Nanobody variants against septation protein SpoVG

The target is septation protein SpoVG from Eubacteriales: MEIISVKITSVFETGAVKAKANAVLGRFGVRGIKVCEGKSGLFVAMPSYKSAKGKYIDIFFPMDKEAKEELAGAVLRAYAEKQAENAAAAALAGQEPG

The starting nanobody, numbered sequentially along its chain, is: EVKLVESGGGLVQPGGSLRLSCAASGRTSGIVLTGWYRQTPGKQRDLVAGILSDGDTHYGDSVKGRFTISRDNTKNTVYLQMNSLKPEDTAVYYCAALSFGRDLTTARWYWGQGTQVTVSS

In silico complex, binder last:
């Protein structure tokens, strides 16, 4: 399944969730992808629900290492591009510093 | 791991120029974005200019046309040429890089220590 596009829909300056993203994979759209900050840096969290026992269960997820790297890489590259665009178009990127 | 070292800051008169350098060492092959941020007292850091691994450049509106970001891959160094400097450009300038981890599923921001730029008559 080909990654057609990734769009960063929100960027957050505080908290563990740094961004939200949507992806288009072939003819399917996926919402609720997040860029999160953990102890070892930024990582990509898949959309999930919380079970009755309090565990988070991914709704959509890569099934092998190569798929995980490809999807996470595409999301993190989109995040990097969004950060660069924030410099170029601060008003369009949301909250303006200063 | 990436280490960033800034240089080139200083005191300059309005209308003057400075060139900031950001030398990167360590594992630099994963860097996807290098940027210059600036911070004035009591404010958040603002992204001033960024250069992506493919060479695309981006600038904040307040510096567009006056500042130029560039990269010398042979020296692993990113430069910020600052022309027509104004008192409002006075800030601590930080180099930052966003770099993928070896597994390509994570990324990490690395920051330099900052260099002071002061523009005053």

All structures and binding outcomes here come from computation, and none has been measured.

1. R108D changes a CDR3 arginine that rests against target loop residue S40 and hydrogen-bonds to its backbone. The swap is predicted to be very harmful. The variant cannot be placed reliably on the target, so its contacts are unknown. Aspartate may be too short to reach the loop, and it also reverses the charge.

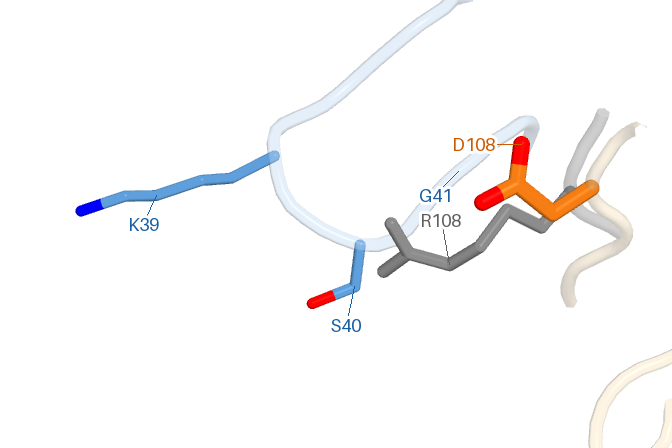
R108D beside target K39, S40 and G41, with the old side chain gray, the new one orange and target residues blue. In every panel, a dashed line is a polar contact in that particular model; a bond that most other predictions lack is treated as absent in the text.

2. A107R replaces a CDR3 alanine that touches target L76 and shares a backbone hydrogen bond with target strand residue L42. Predicted affinity is far lower. No dependable complex emerges, possibly because arginine cannot fit where the two backbones come so close.

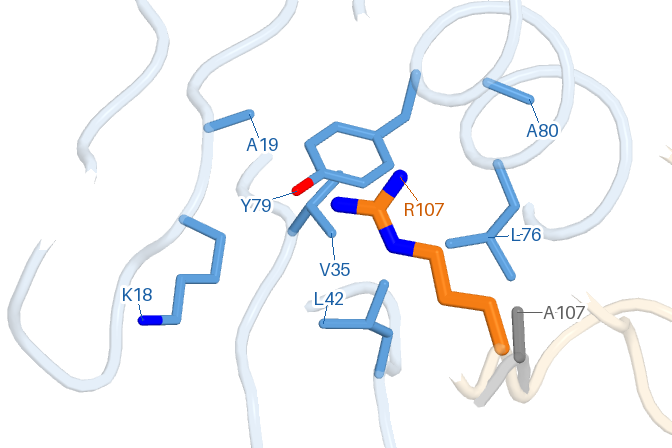
A107R laid onto the parent's pose, with target residues including L42, L76 and Y79.

3. T106S removes a methyl group from a CDR3 residue that grazes target L42, F43 and L76. The variant comes out far behind in the prediction, and its placement is uncertain. Such light contacts do not explain the loss, though threonine's branching may help shape the loop.

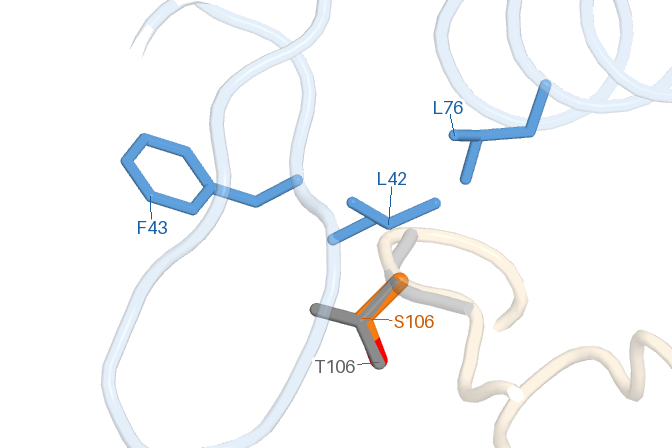
T106S with target L42, F43 and L76.

4. R108Y puts an aromatic ring in place of the CDR3 arginine that meets target S40. This is predicted to be harmful. Tyrosine keeps the S40 contact and the hydrogen bond to its backbone, and also touches target G41. The contacts do not explain the drop, but arginine's charge or flexibility may matter.

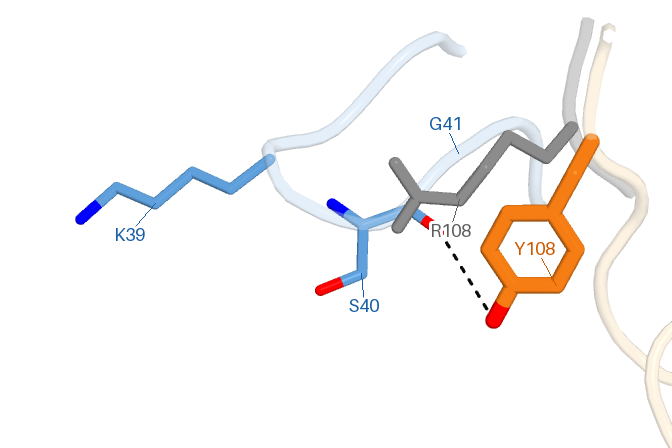
R108Y near target K39, S40 and G41.

5. V32E introduces an acid in CDR1, where valine lies against target helix residue A80. Predicted affinity is lower. Glutamate only brushes target R77. Binder D103 gains contact with target E69 and binder L104 forms a backbone hydrogen bond with target G73, while binder F100 loses G73. The likely cost is the lost nonpolar packing at position 32.

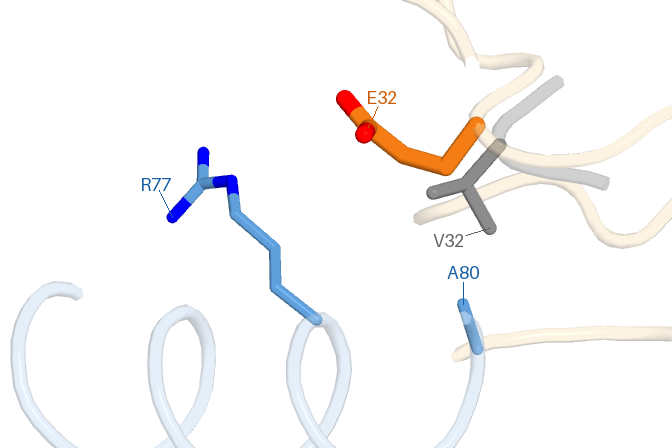
V32E with target R77 and A80.

6. F100N exchanges a CDR3 ring lying across target G73, L76 and R77 for a small amide. The prediction puts this variant far behind, with no trustworthy binding geometry. A short polar side chain probably cannot cover this stretch of helix as a hydrophobic one does.

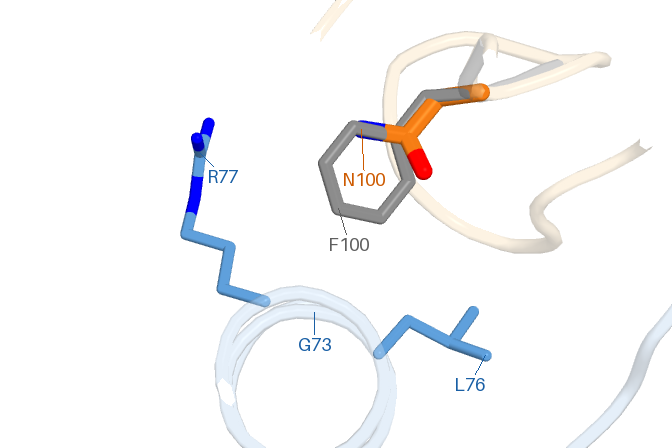
F100N laid onto the parent's pose, with target G73, L76 and R77.

7. L104G removes the CDR3 side chain that leans on target E69. The swap is predicted to be helpful and enters the parent sequence. Glycine only skims target E69, A72 and G73, but binder R108 gains a hydrogen bond to the backbone of target K39. Added flexibility may let CDR3 settle more comfortably.

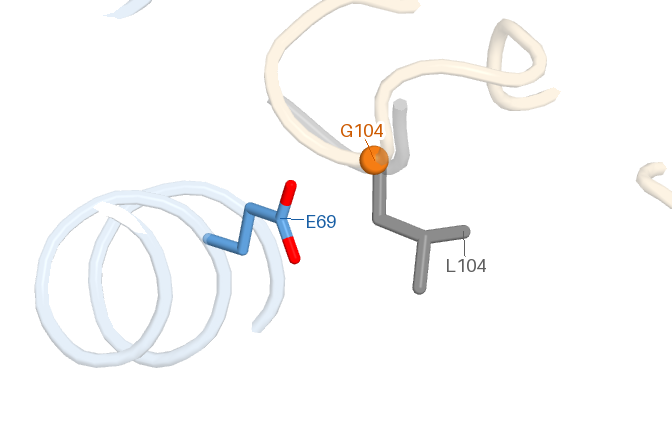
L104G beside target E69.

8. V32L lengthens the nonpolar CDR1 side chain touching target A80. Predicted affinity is higher, so the parent sequence now carries V32L and L104G. Leucine reaches target L76 and R77 as well as A80. This broader coverage seems to outweigh the loss of contact between binder L33 and target A80, and between binder W109 and target Q83.

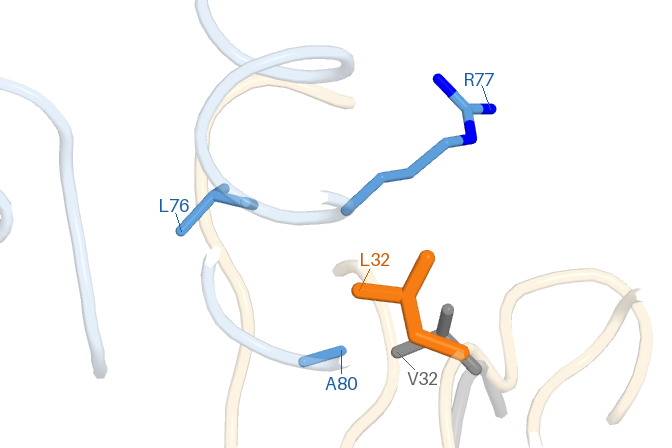
V32L with target L76, R77 and A80.

9. A107S adds a hydroxyl to the CDR3 alanine that pairs with the backbone of target L42 and touches L76. It comes out far behind the parent sequence in the prediction. The model gives no reliable arrangement, and burying a polar group between these leucines may be costly.

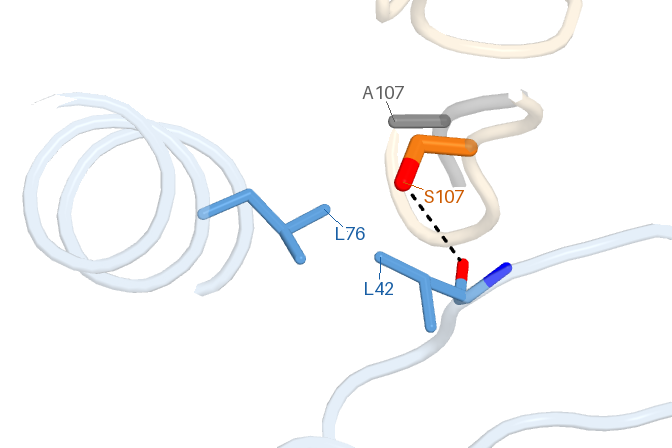
A107S near target L42 and L76.

10. A107L offers a larger nonpolar side chain at the same site, beside target L42 and L76. The swap is predicted to be very harmful. No convincing placement is found, which suggests that hydrophobic character cannot make up for extra bulk here.

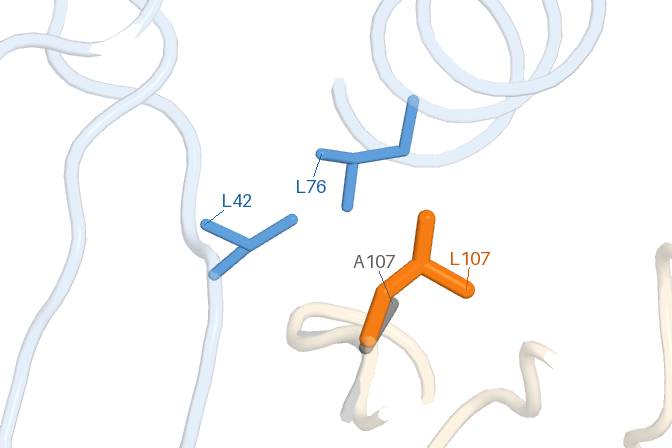
A107L with target L42 and L76.

11. L32E replaces the CDR1 leucine spanning target L76, R77 and A80. Predicted affinity falls, although glutamate forms a salt bridge with R77. Binder D103 and A107 gain packing against target E69 and L42, respectively, and binder G104 hydrogen-bonds to the backbone of target G73, which binder F100 no longer contacts. Charge pairing apparently does not repay the lost nonpolar coverage.

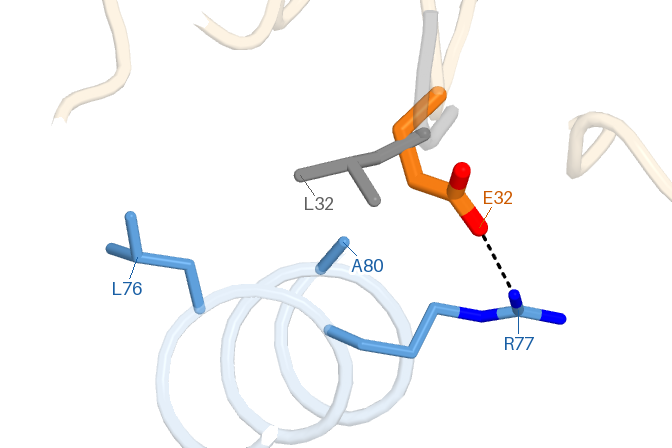
L32E beside target L76, R77 and A80.

12. L33W enlarges a CDR1 leucine that, in the parent sequence, only lightly touches target A80, Q83 and A84. Predicted affinity is much lower, and the complex is too uncertain to read. Tryptophan may crowd the target helix or disturb the nanobody's own packing.

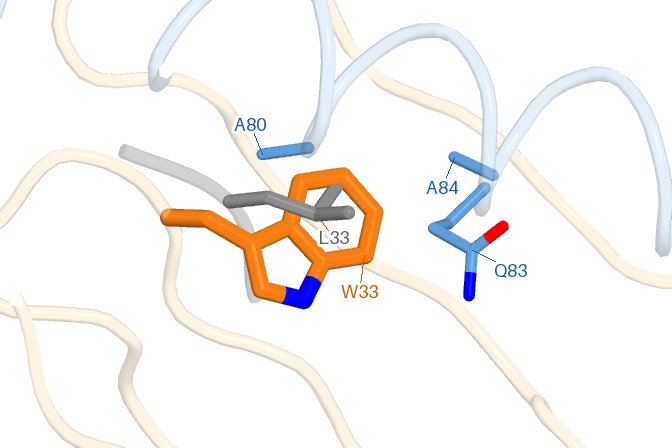
L33W with target A80, Q83 and A84.

13. L98Y changes a CDR3 leucine nestled against target Y79 and A80. The variant lands far behind in the prediction. It has no well-defined position on the target, perhaps because a rigid ring with a polar tip does not fit the space leucine occupies.

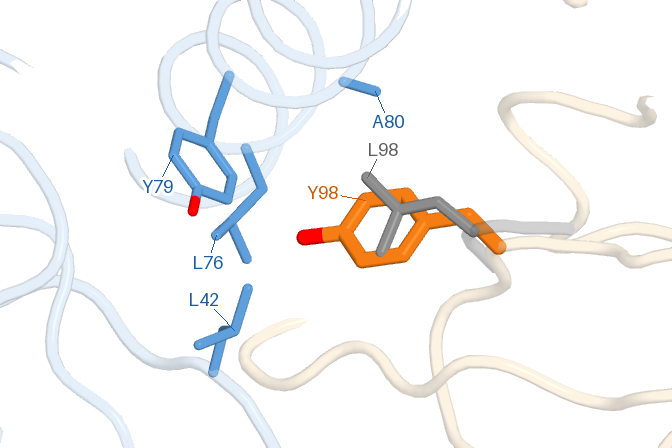
L98Y among target L42, L76, Y79 and A80.

14. D103S removes a negative charge from CDR3, where aspartate grazes target E69. This variant comes out ahead in the prediction, and D103S joins the parent sequence. Serine is still only in faint contact with E69, while binder L33 regains target A80 and binder W109 regains target Q83. Relief of repulsion between neighboring acids is a plausible reason.

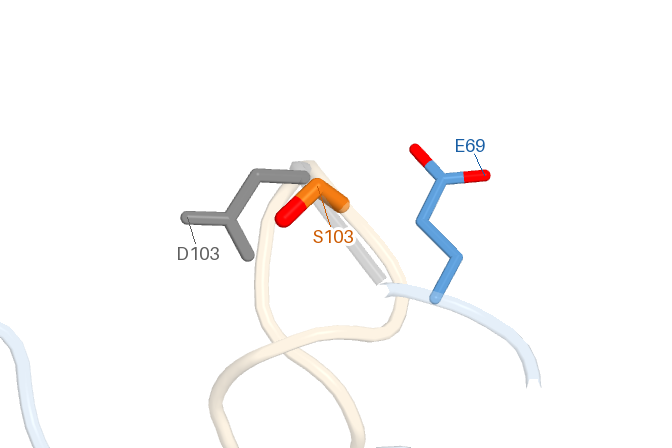
D103S beside target E69.

15. A107L is now made in the parent sequence carrying S103, where alanine still meets target L42 and L76. Predicted affinity is again far lower. Leucine keeps the backbone hydrogen bond and touches both target leucines, but binder L32 loses target L76, and binder L33 and L52 lose target A80. The added bulk may lever the nanobody away from the helix.

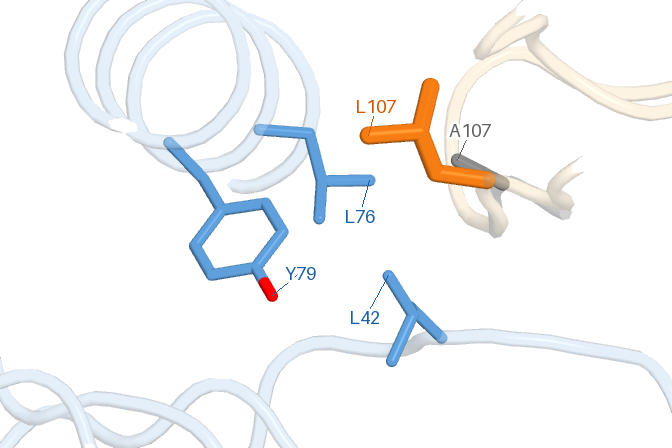
A107L with target L42, L76 and Y79.

16. A107V places a compact, branched side chain at the alanine next to target L42 and L76. It is predicted to be very harmful. The backbone hydrogen bond survives, valine contacts both leucines, and binder T106 gains packing against target L42 and F43. These contacts do not explain the result, though they may conceal strain in a tight space.

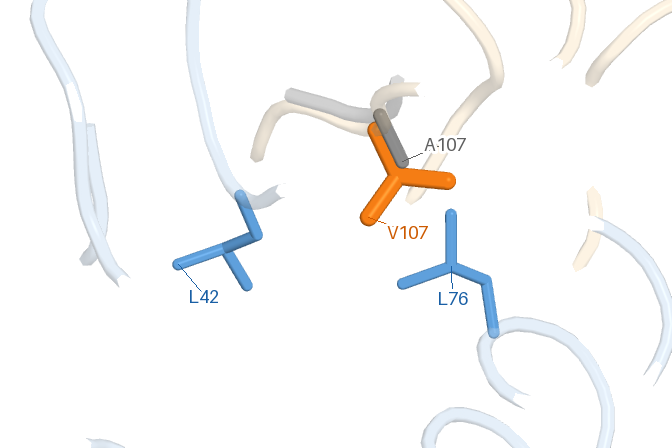
A107V near target L42 and L76.

17. F100I trades the CDR3 ring covering target G73, L76 and R77 for an aliphatic side chain. The swap is predicted to be harmless, with no clear gain, so the parent sequence keeps F100. Isoleucine retains only the L76 contact. Set beside F100N, this suggests that hydrophobic contact with L76 matters more than aromaticity.

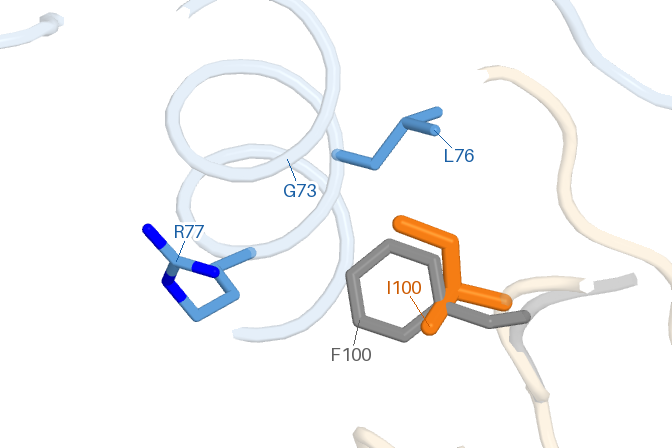
F100I with target G73, L76 and R77.

18. L98V shortens the CDR3 leucine that meets target Y79 and A80. Predicted affinity drops steeply, and no reliable complex is obtained. Valine may fall short of the helix. Since tyrosine also fares badly, the site seems to need leucine's particular length and shape.

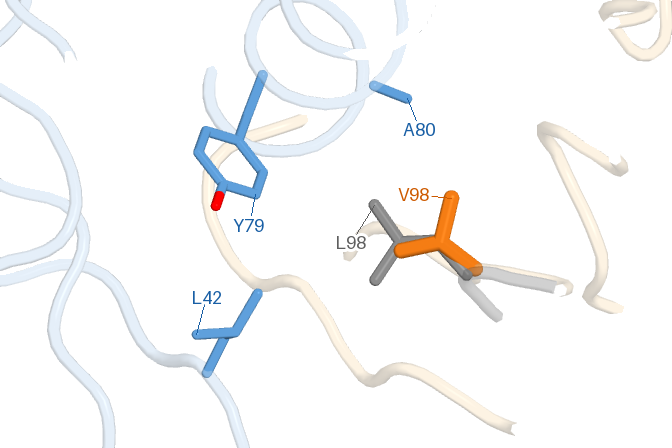
L98V laid onto the parent's pose, with target L42, Y79 and A80.

19. L52K puts a positive charge in CDR2, where leucine lies along target A80, E81 and A84. The variant comes out far behind in the prediction. Lysine keeps E81 and A84 and forms a salt bridge with E81, but gives up A80. Binder L32, L33 and L47 also lose target L76, A80 and A84, respectively. The salt bridge probably cannot offset this loosened nonpolar packing.

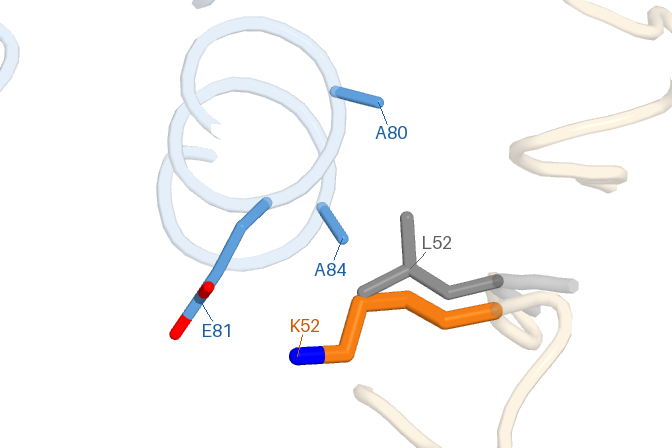
L52K beside target A80, E81 and A84.

The best design is variant 14, which carries V32L, D103S and L104G. It comes out far ahead of the starting nanobody in the prediction, and its interface is modelled with moderate confidence.

Its sequence is: EVKLVESGGGLVQPGGSLRLSCAASGRTSGILLTGWYRQTPGKQRDLVAGILSDGDTHYGDSVKGRFTISRDNTKNTVYLQMNSLKPEDTAVYYCAALSFGRSGTTARWYWGQGTQVTVSS

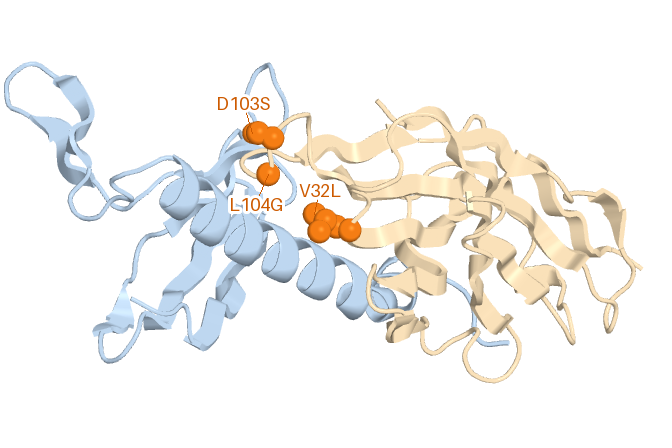
The whole final complex, with the target pale blue, the binder pale orange and the changes V32L, D103S and L104G as orange spheres.

The predictions favor a binder that lays closely fitted nonpolar side chains along the target helix. Leucine is preferred at binder position 32, against target L76 and R77, and at positions 33, 52 and 98, around target A80. Binder position 100 accepts phenylalanine or isoleucine against target L76. Binder L47, H58, T105 and W109 also contact the helix, but their preferences are untested.

Along the target strand and loop, the predictions favor threonine at binder position 106, alanine at 107 with its backbone bonded to target L42, and arginine at 108 reaching the backbone of target K39 and S40. Near target E69, they prefer small, uncharged residues: serine at binder position 103 and glycine at 104.

They disfavor anything larger than alanine at binder position 107, a resized side chain at 98, tryptophan at 33 and a small polar residue at 100. They also weigh against trading nonpolar packing for charge at binder positions 32 and 52, even when a salt bridge forms.